User: The target is a glycosyltransferase family 2 protein from Megasphaera, possibly a single domain of it: MNSIELSVITPAYNAGKTIGCCLDSLLQSVQQAPVESICVDDGSKDDTWDILQSYSKKYDCLRVFHKENGGVGSARSLGLSQANGNYVA

The starting design is a 92-residue minibinder: SEELIEYYRRAFSGDKIRKMYIPLFRDENGDLYLISGFAEEGEIVVHRNPSEEDLERLFREMERHLSPATFEGMKEFFRKQYEAYLEYVRNQ

Modelled complex:
């Protein structure tokens, strides 16, 4: 079956120092599972968005989005609107 | 955080009621929230600053609903998130 079981939503803001480690852990653990990862950059001022774009090229299961800063709630709302999974985390 | 909690409450009650929601997030004050919703229960449960027992209970429910590969990956990921939260609390 090729349906997506779970969508994992990760908001990010000025997370250039930590987001790579976080994604390495998640994506390596679920790369063979029917999981999509959705990361939303909330208008970061550092290299967060550049890092996310690089990761999306390496991992087919990762979808990345960029928006003007609006806080963690707005970033999660965008991620939830994009989610295709039967379940969300 | 009350706005985000209410957002998930409404999302769980929508036409996609069969979904399970397991957001684990930290708000601007550093408080960790675990929000779980399972279709069988009909409503969400909100844990502010959840205990290790709350997390283990969630893992048992996840295992009932998710394939083994998804469950094991998410269990490992949530454990790392919870440990980071514990480090944050210890250093405040």
């Amino acid at each position: 079956m090729n349906s997506i079981e779970l969508s994992v939503i990760t908001p990010a803001y000025n997370a250039g120092k930590t987001i790579g480690c976080c994604l390495d852990s998640l994506l390596q653990s679920v790369q063979q599972a029917p999981v999509e990862s959705i990361c939303v950059d909330d208008g970061s001022k550092d290299d967060t968005w550049d890092i996310l774009q690089s990761y999306s090229k390496k991992y087919d299961c990762l979808r990345v989005f960029h928006k003007e800063n609006g806080g963690v709630g707005s970033a999660r709302s965008l991620g939830l609107s994009q989610a295709n999974g039967n379940y969300v985390a | 955080s009350e706005e985000l909690i209410e957002y998930y409450r409404r999302a769980f009650s929508g036409d996609k009621i069969r979904k399970m929601y397991i957001p684990l997030f930290r708000d601007e004050n550093g408080d960790l929230y675990l929000i779980s919703g399972f279709a069988e229960e009909g409503e969400i449960v909100v844990h502010r600053n959840p205990s290790e027992e709350d997390l283990e209970r969630l893992f048992r429910e996840m295992e009932r609903h998710l394939s083994p590969a998804t469950f094991e990956g998410m269990k490992e990921f949530f454990r790392k998130q919870y440990e980071a939260y514990l480090e944050y609390v210890r250093n405040q």

Where do they meet?

Advisor: On the binder's first helix, Y7 and Y8 lie against target S77 and R76. Binder loop residues M20 and I22 form backbone hydrogen bonds with V88 on a target strand. Binder H65 and L66 flank target Y87, while binder S67 and T70 hydrogen-bond to target E5. The binder's third helix also covers a nonpolar target patch including L6, L26, V30 and A33. All structures and binding outcomes here are computational estimates, not measurements.

User: What does Y21→H do in the binder's loop?

Advisor: It leaves the ranking essentially unchanged. Tyrosine rests against target V88, whereas histidine only grazes V88 and L80. Binder I22 gains contact with target A89, which may offset the loss. The starting design remains the running best.

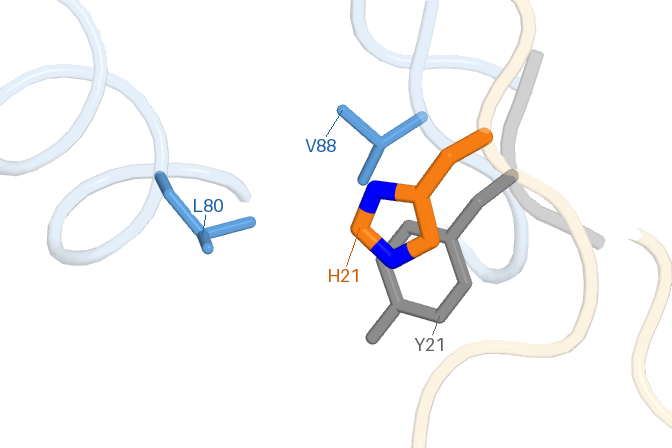
Y21→H beside target L80 and V88, with the old side chain gray, the new one orange and target residues blue. Throughout, dashed lines are the polar contacts of just the one model drawn; some don't hold up in repeat predictions, and the text doesn't count them.

User: What about K19→M/S67→F, both in loops?

Advisor: The calculation strongly disfavors the pair, so it is dropped. Binder K19 only skims target N86 and Y87, but S67 hydrogen-bonds to target E5 through both backbone and side chain. The mutant cannot be placed reliably. Replacing that hydroxyl with a bulky ring is a plausible cause, though the effects of the two mutations cannot be separated.

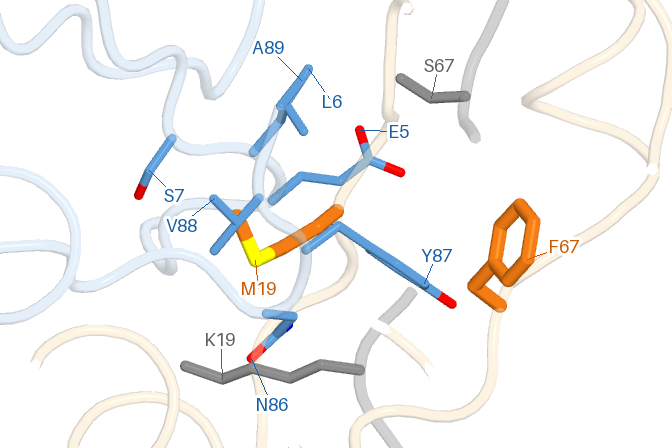
K19→M/S67→F laid onto the earlier design's pose, near target E5, N86 and Y87.

User: And Y7→L, in the first helix?

Advisor: This design ranks higher and becomes the running best. Tyrosine contacts target S77, while leucine settles against R76 and L80 on the same target helix. A branched hydrocarbon probably suits the surface formed by L80 and the nonpolar stem of the arginine.

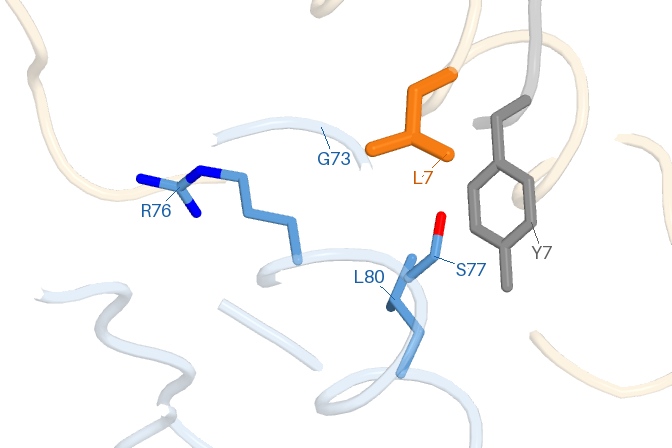
Y7→L with target G73, R76, S77 and L80.

User: How does F78→Y fare in the third helix?

Advisor: It is favored, and joins Y7→L in the running best. Phenylalanine has no consistent target contact, and tyrosine just brushes target A89. Elsewhere, binder L7 gains contact with target S77, and binder Y21 with target V88. With no hydrogen bond to the target evident for the new hydroxyl, the benefit may be an indirect one in how the binder sits.

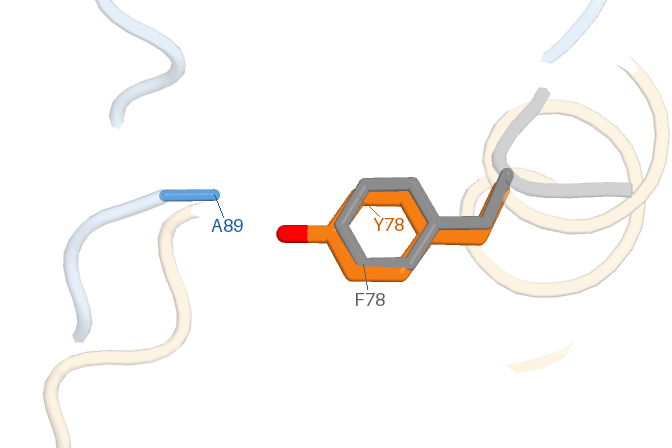
F78→Y with target A89.

User: What happens with P23→F in the loop?

Advisor: It ranks far lower, and proline stays. Proline lightly touches target V88 and A89, while phenylalanine presses against both and reaches L80. However, binder I22, F25 and F77 lose their contacts with target A89, R76 and S25, respectively. The large ring seems to gain local packing at the expense of the wider fit, and the loop may also miss proline's rigidity.

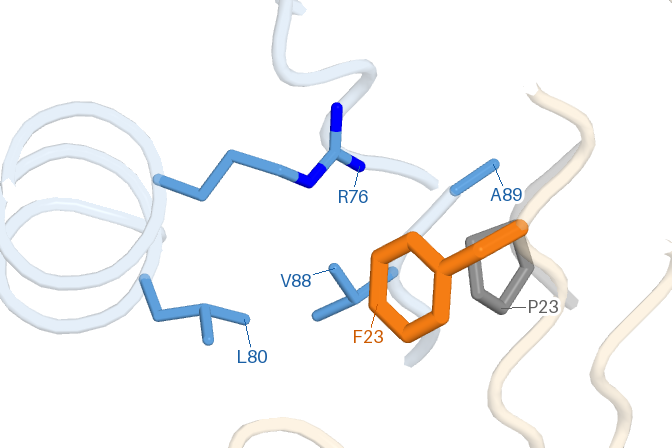
P23→F among target R76, L80, V88 and A89.

User: Does Y8→F in the first helix change anything?

Advisor: The calculation disfavors it, so Y8 is kept. Tyrosine hydrogen-bonds to target R76 and lies against R76 and L80. Phenylalanine, lacking the hydroxyl, retains only the packing with R76. Binder L7 also loses target S77, and binder F25 loses target R76, suggesting that the hydroxyl helps position this region in the current design.

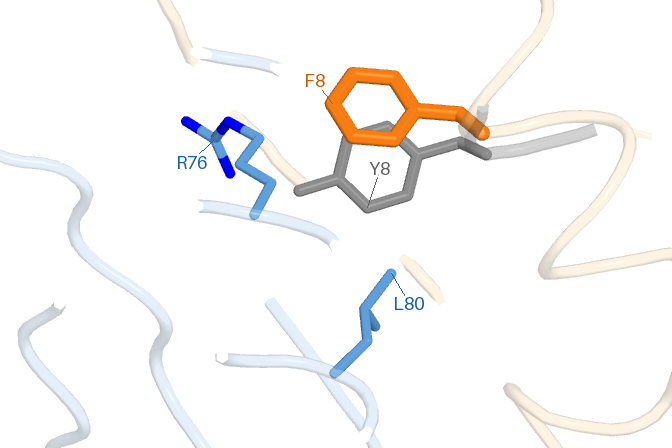
Y8→F with target R76 and L80.

User: What of L4→P/I17→G, in the first helix and a loop?

Advisor: Together they rank higher, and both enter the running best. Binder L4 leans on target V72, whereas proline only grazes target R76. Neither residue at binder position 17 has a lasting target contact, and binder Y8 loses its hydrogen bond to R76. The contacts do not explain the gain, and neither mutation can be credited alone. That Y8 hydrogen bond evidently is not essential in every context.

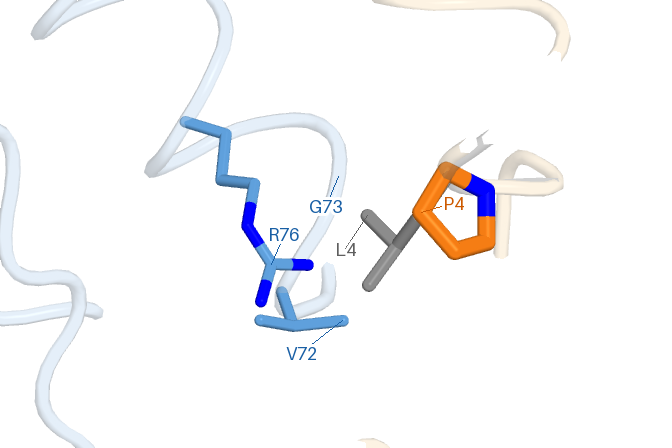
L4→P near target V72, G73 and R76.

User: How about F77→P, in the third helix?

Advisor: That is heavily disfavored and is not kept. Phenylalanine covers target S25 and L26, while proline meets L26 and S29. Binder R18 gains hydrogen bonds to the backbone of target A83 and G85, plus contact with N86, but binder M20 loses its backbone hydrogen bond with N86. Proline removes a broad nonpolar face and cannot donate a helical hydrogen bond, so it may both weaken packing and distort this helix.

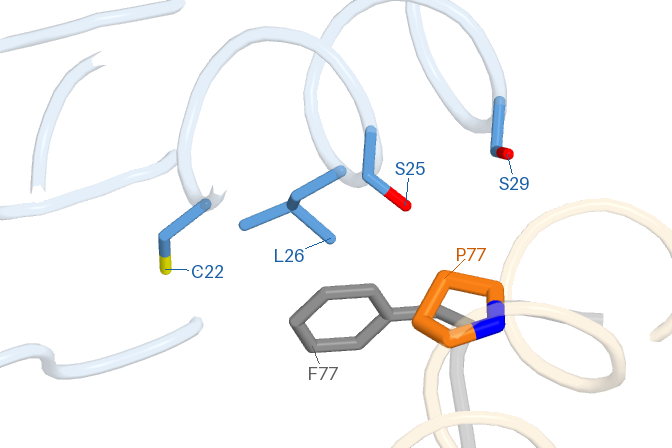
F77→P with target C22, S25, L26 and S29.

User: What comes of A11→G/A69→L, in the first and third helices?

Advisor: The design falls far below the running best and is set aside. Beforehand, binder A11 skims target L80 and binder A69 sits against target A33. Afterward, there is no dependable binding arrangement to inspect. Glycine could loosen the first helix, or leucine could crowd A33, but this pair alone cannot distinguish those explanations.

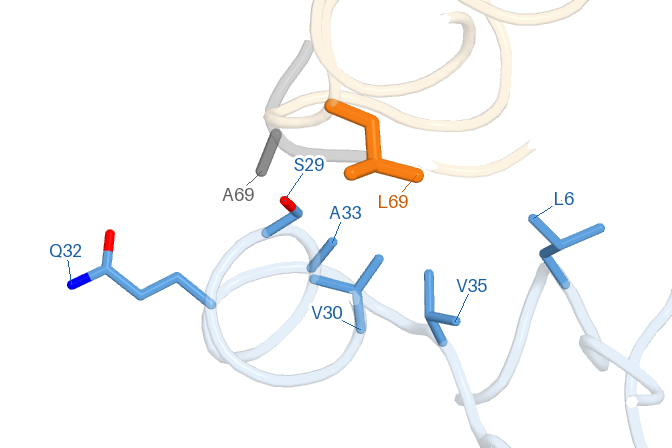
A69→L near target V30, Q32, A33 and V35.

User: And M20→D in the loop?

Advisor: It ranks much lower, so methionine remains. Binder M20 lies against target Y87 and makes backbone hydrogen bonds with N86 and V88. Aspartate keeps the Y87 contact and the V88 bond but loses the N86 bond, and binder L7 parts from target S77. A short, charged side chain is probably a poor partner for the aromatic ring, and may hold the backbone less well along the strand.

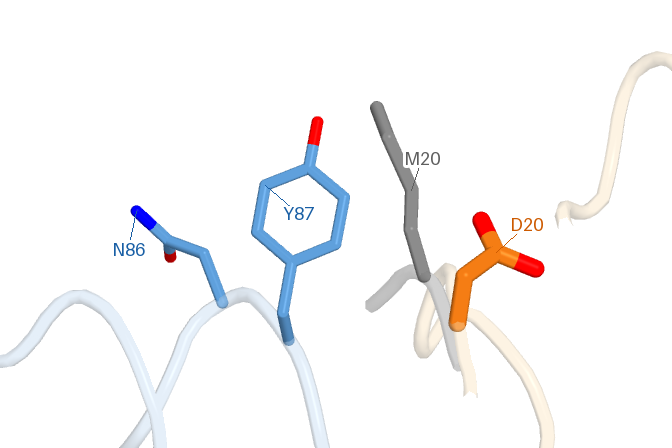
M20→D beside target N86 and Y87.

User: What does L66→A do, just after the second helix?

Advisor: The calculation strongly disfavors it, and leucine is retained. Binder L66 spans target E5 and Y87, whereas with alanine the binder's placement becomes uncertain. A lone methyl group is likely too small to fill the space between those residues.

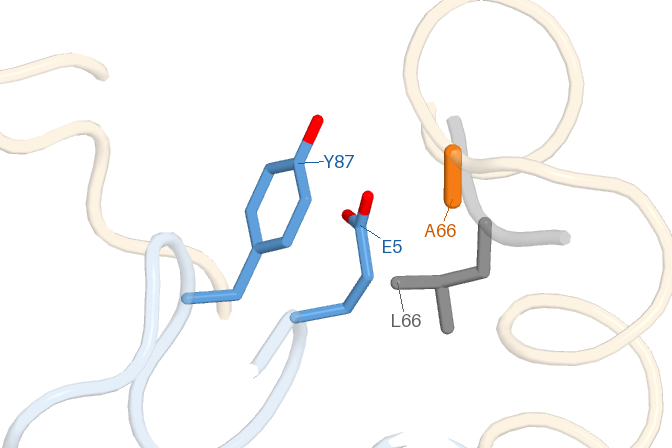
L66→A with target E5 and Y87.

User: How does the neighboring S67→T compare?

Advisor: It ranks lower and is not carried forward. Threonine preserves serine's backbone and side-chain hydrogen bonds to target E5 and adds packing there. Yet binder L7 loses target S77, and binder M20 loses its backbone bond with target N86. The extra methyl may nudge the whole binder, so preserving local hydrogen bonds is no guarantee of an equal ranking.

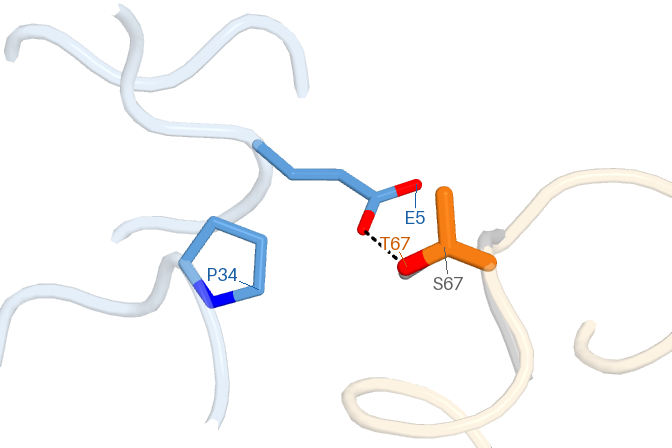
S67→T with target E5 and P34.

User: What about M74→L in the third helix?

Advisor: This mutation is favored, giving a new running best. Methionine contacts target L6, V8 and V30. Leucine keeps L6 and trades the others for A89, while binder E76 gains contact with target S29. Leucine is still nonpolar but is less flexible and suits helices well, which may seat this helix better despite its shorter reach.

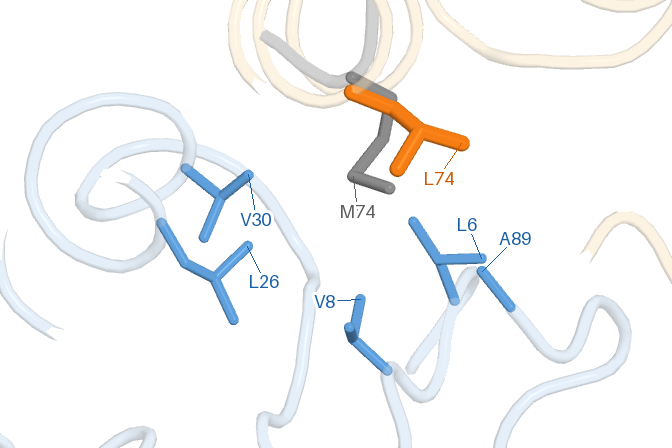
M74→L among target L6, V8, L26, V30 and A89.

User: Back in the loop, what does P23→S give?

Advisor: A far lower ranking, so proline stays. In the running best it rests on target A89, while serine only brushes target R76. Binder L7 and Y8 both lose target L80, and Y8 also loses R76. New hydrogen bonds from binder R10 to target S77, and from binder R18 to the backbone of target A83 and G85, do not compensate. Since both a large nonpolar and a small polar replacement fare badly, proline's backbone constraint is probably what matters.

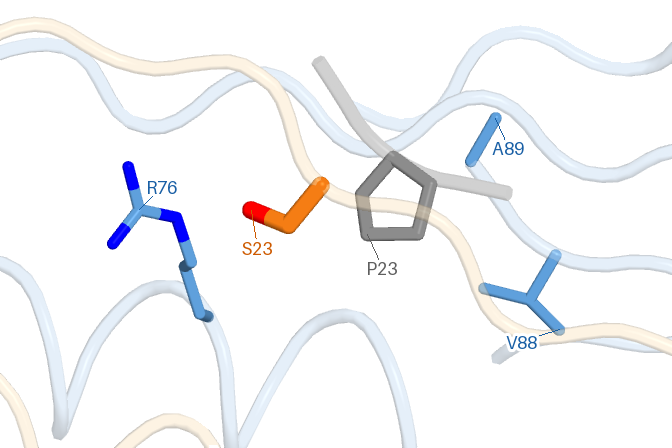
P23→S with target R76, V88 and A89.

User: And V46→F, in the binder's third strand?

Advisor: It is strongly disfavored and is discarded. Neither side chain has a persistent contact with the target. Even so, binder K19 loses its hydrogen bond to the backbone of target G85, binder H65 loses its hydrogen bond to target Y87, and binder P23 leaves target A89. The larger ring may disturb the fold that supports those residues.

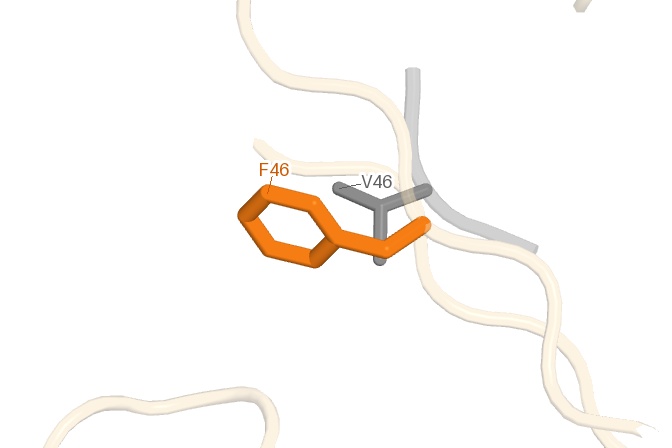
V46→F, with no target residue close enough to be drawn.

User: What does A69→L do by itself?

Advisor: It ranks far lower, leaving the running best unchanged. Alanine fits against target A33, while the leucine design has no reliable placement. This mutation is thus damaging without A11→G, probably because the space is too tight for leucine. The effect of A11→G alone remains unknown.

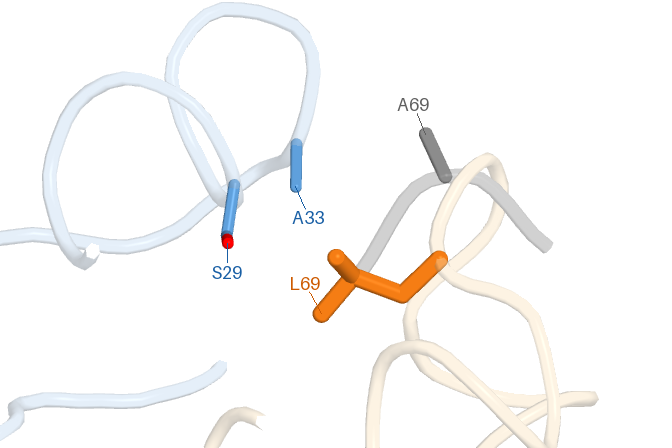
A69→L with target S29 and A33.

User: Which design is best overall?

Advisor: The one carrying L4→P/Y7→L/I17→G/M74→L/F78→Y, which ranks far higher than the start and has a confidently predicted interface.

Its sequence is: SEEPIELYRRAFSGDKGRKMYIPLFRDENGDLYLISGFAEEGEIVVHRNPSEEDLERLFREMERHLSPATFEGLKEFYRKQYEAYLEYVRNQ

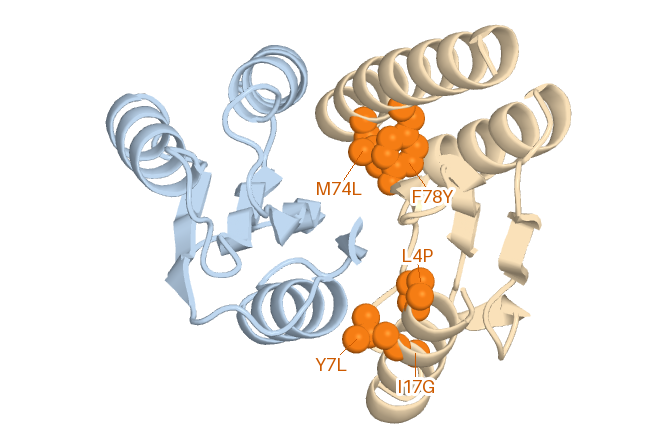
The final complex, with the target pale blue, the binder pale orange and side chains that differ from the start as orange spheres.

User: What does this target want from a binder?

Advisor: The predictions favor nonpolar packing around a set of well-placed hydrogen bonds. Against target R76 and L80, they prefer leucine at binder position 7 and tyrosine at 8. Along target N86 to A89, they favor backbone pairing through binder positions 20 and 22, with nonpolar methionine at 20 and proline at 23. Around target E5 and Y87, they favor leucine's bulk at binder position 66 and a small hydroxyl side chain at 67. Binder H65 and T70 add hydrogen bonds there, though no design tests alternatives.

On the binder's third helix, the preferred residues are a small alanine at 69 facing target A33, leucine at 74 facing target L6, phenylalanine at 77 over target S25 and L26, and tyrosine at 78. Binder P4 and G17 are supported only as a pair.

The calculation argues against a negative charge at binder position 20, replacing P23, shrinking L66, proline at 77, and extra bulk at 46, 67 or 69. It tends to disfavor a new local contact when established contacts elsewhere are lost in exchange.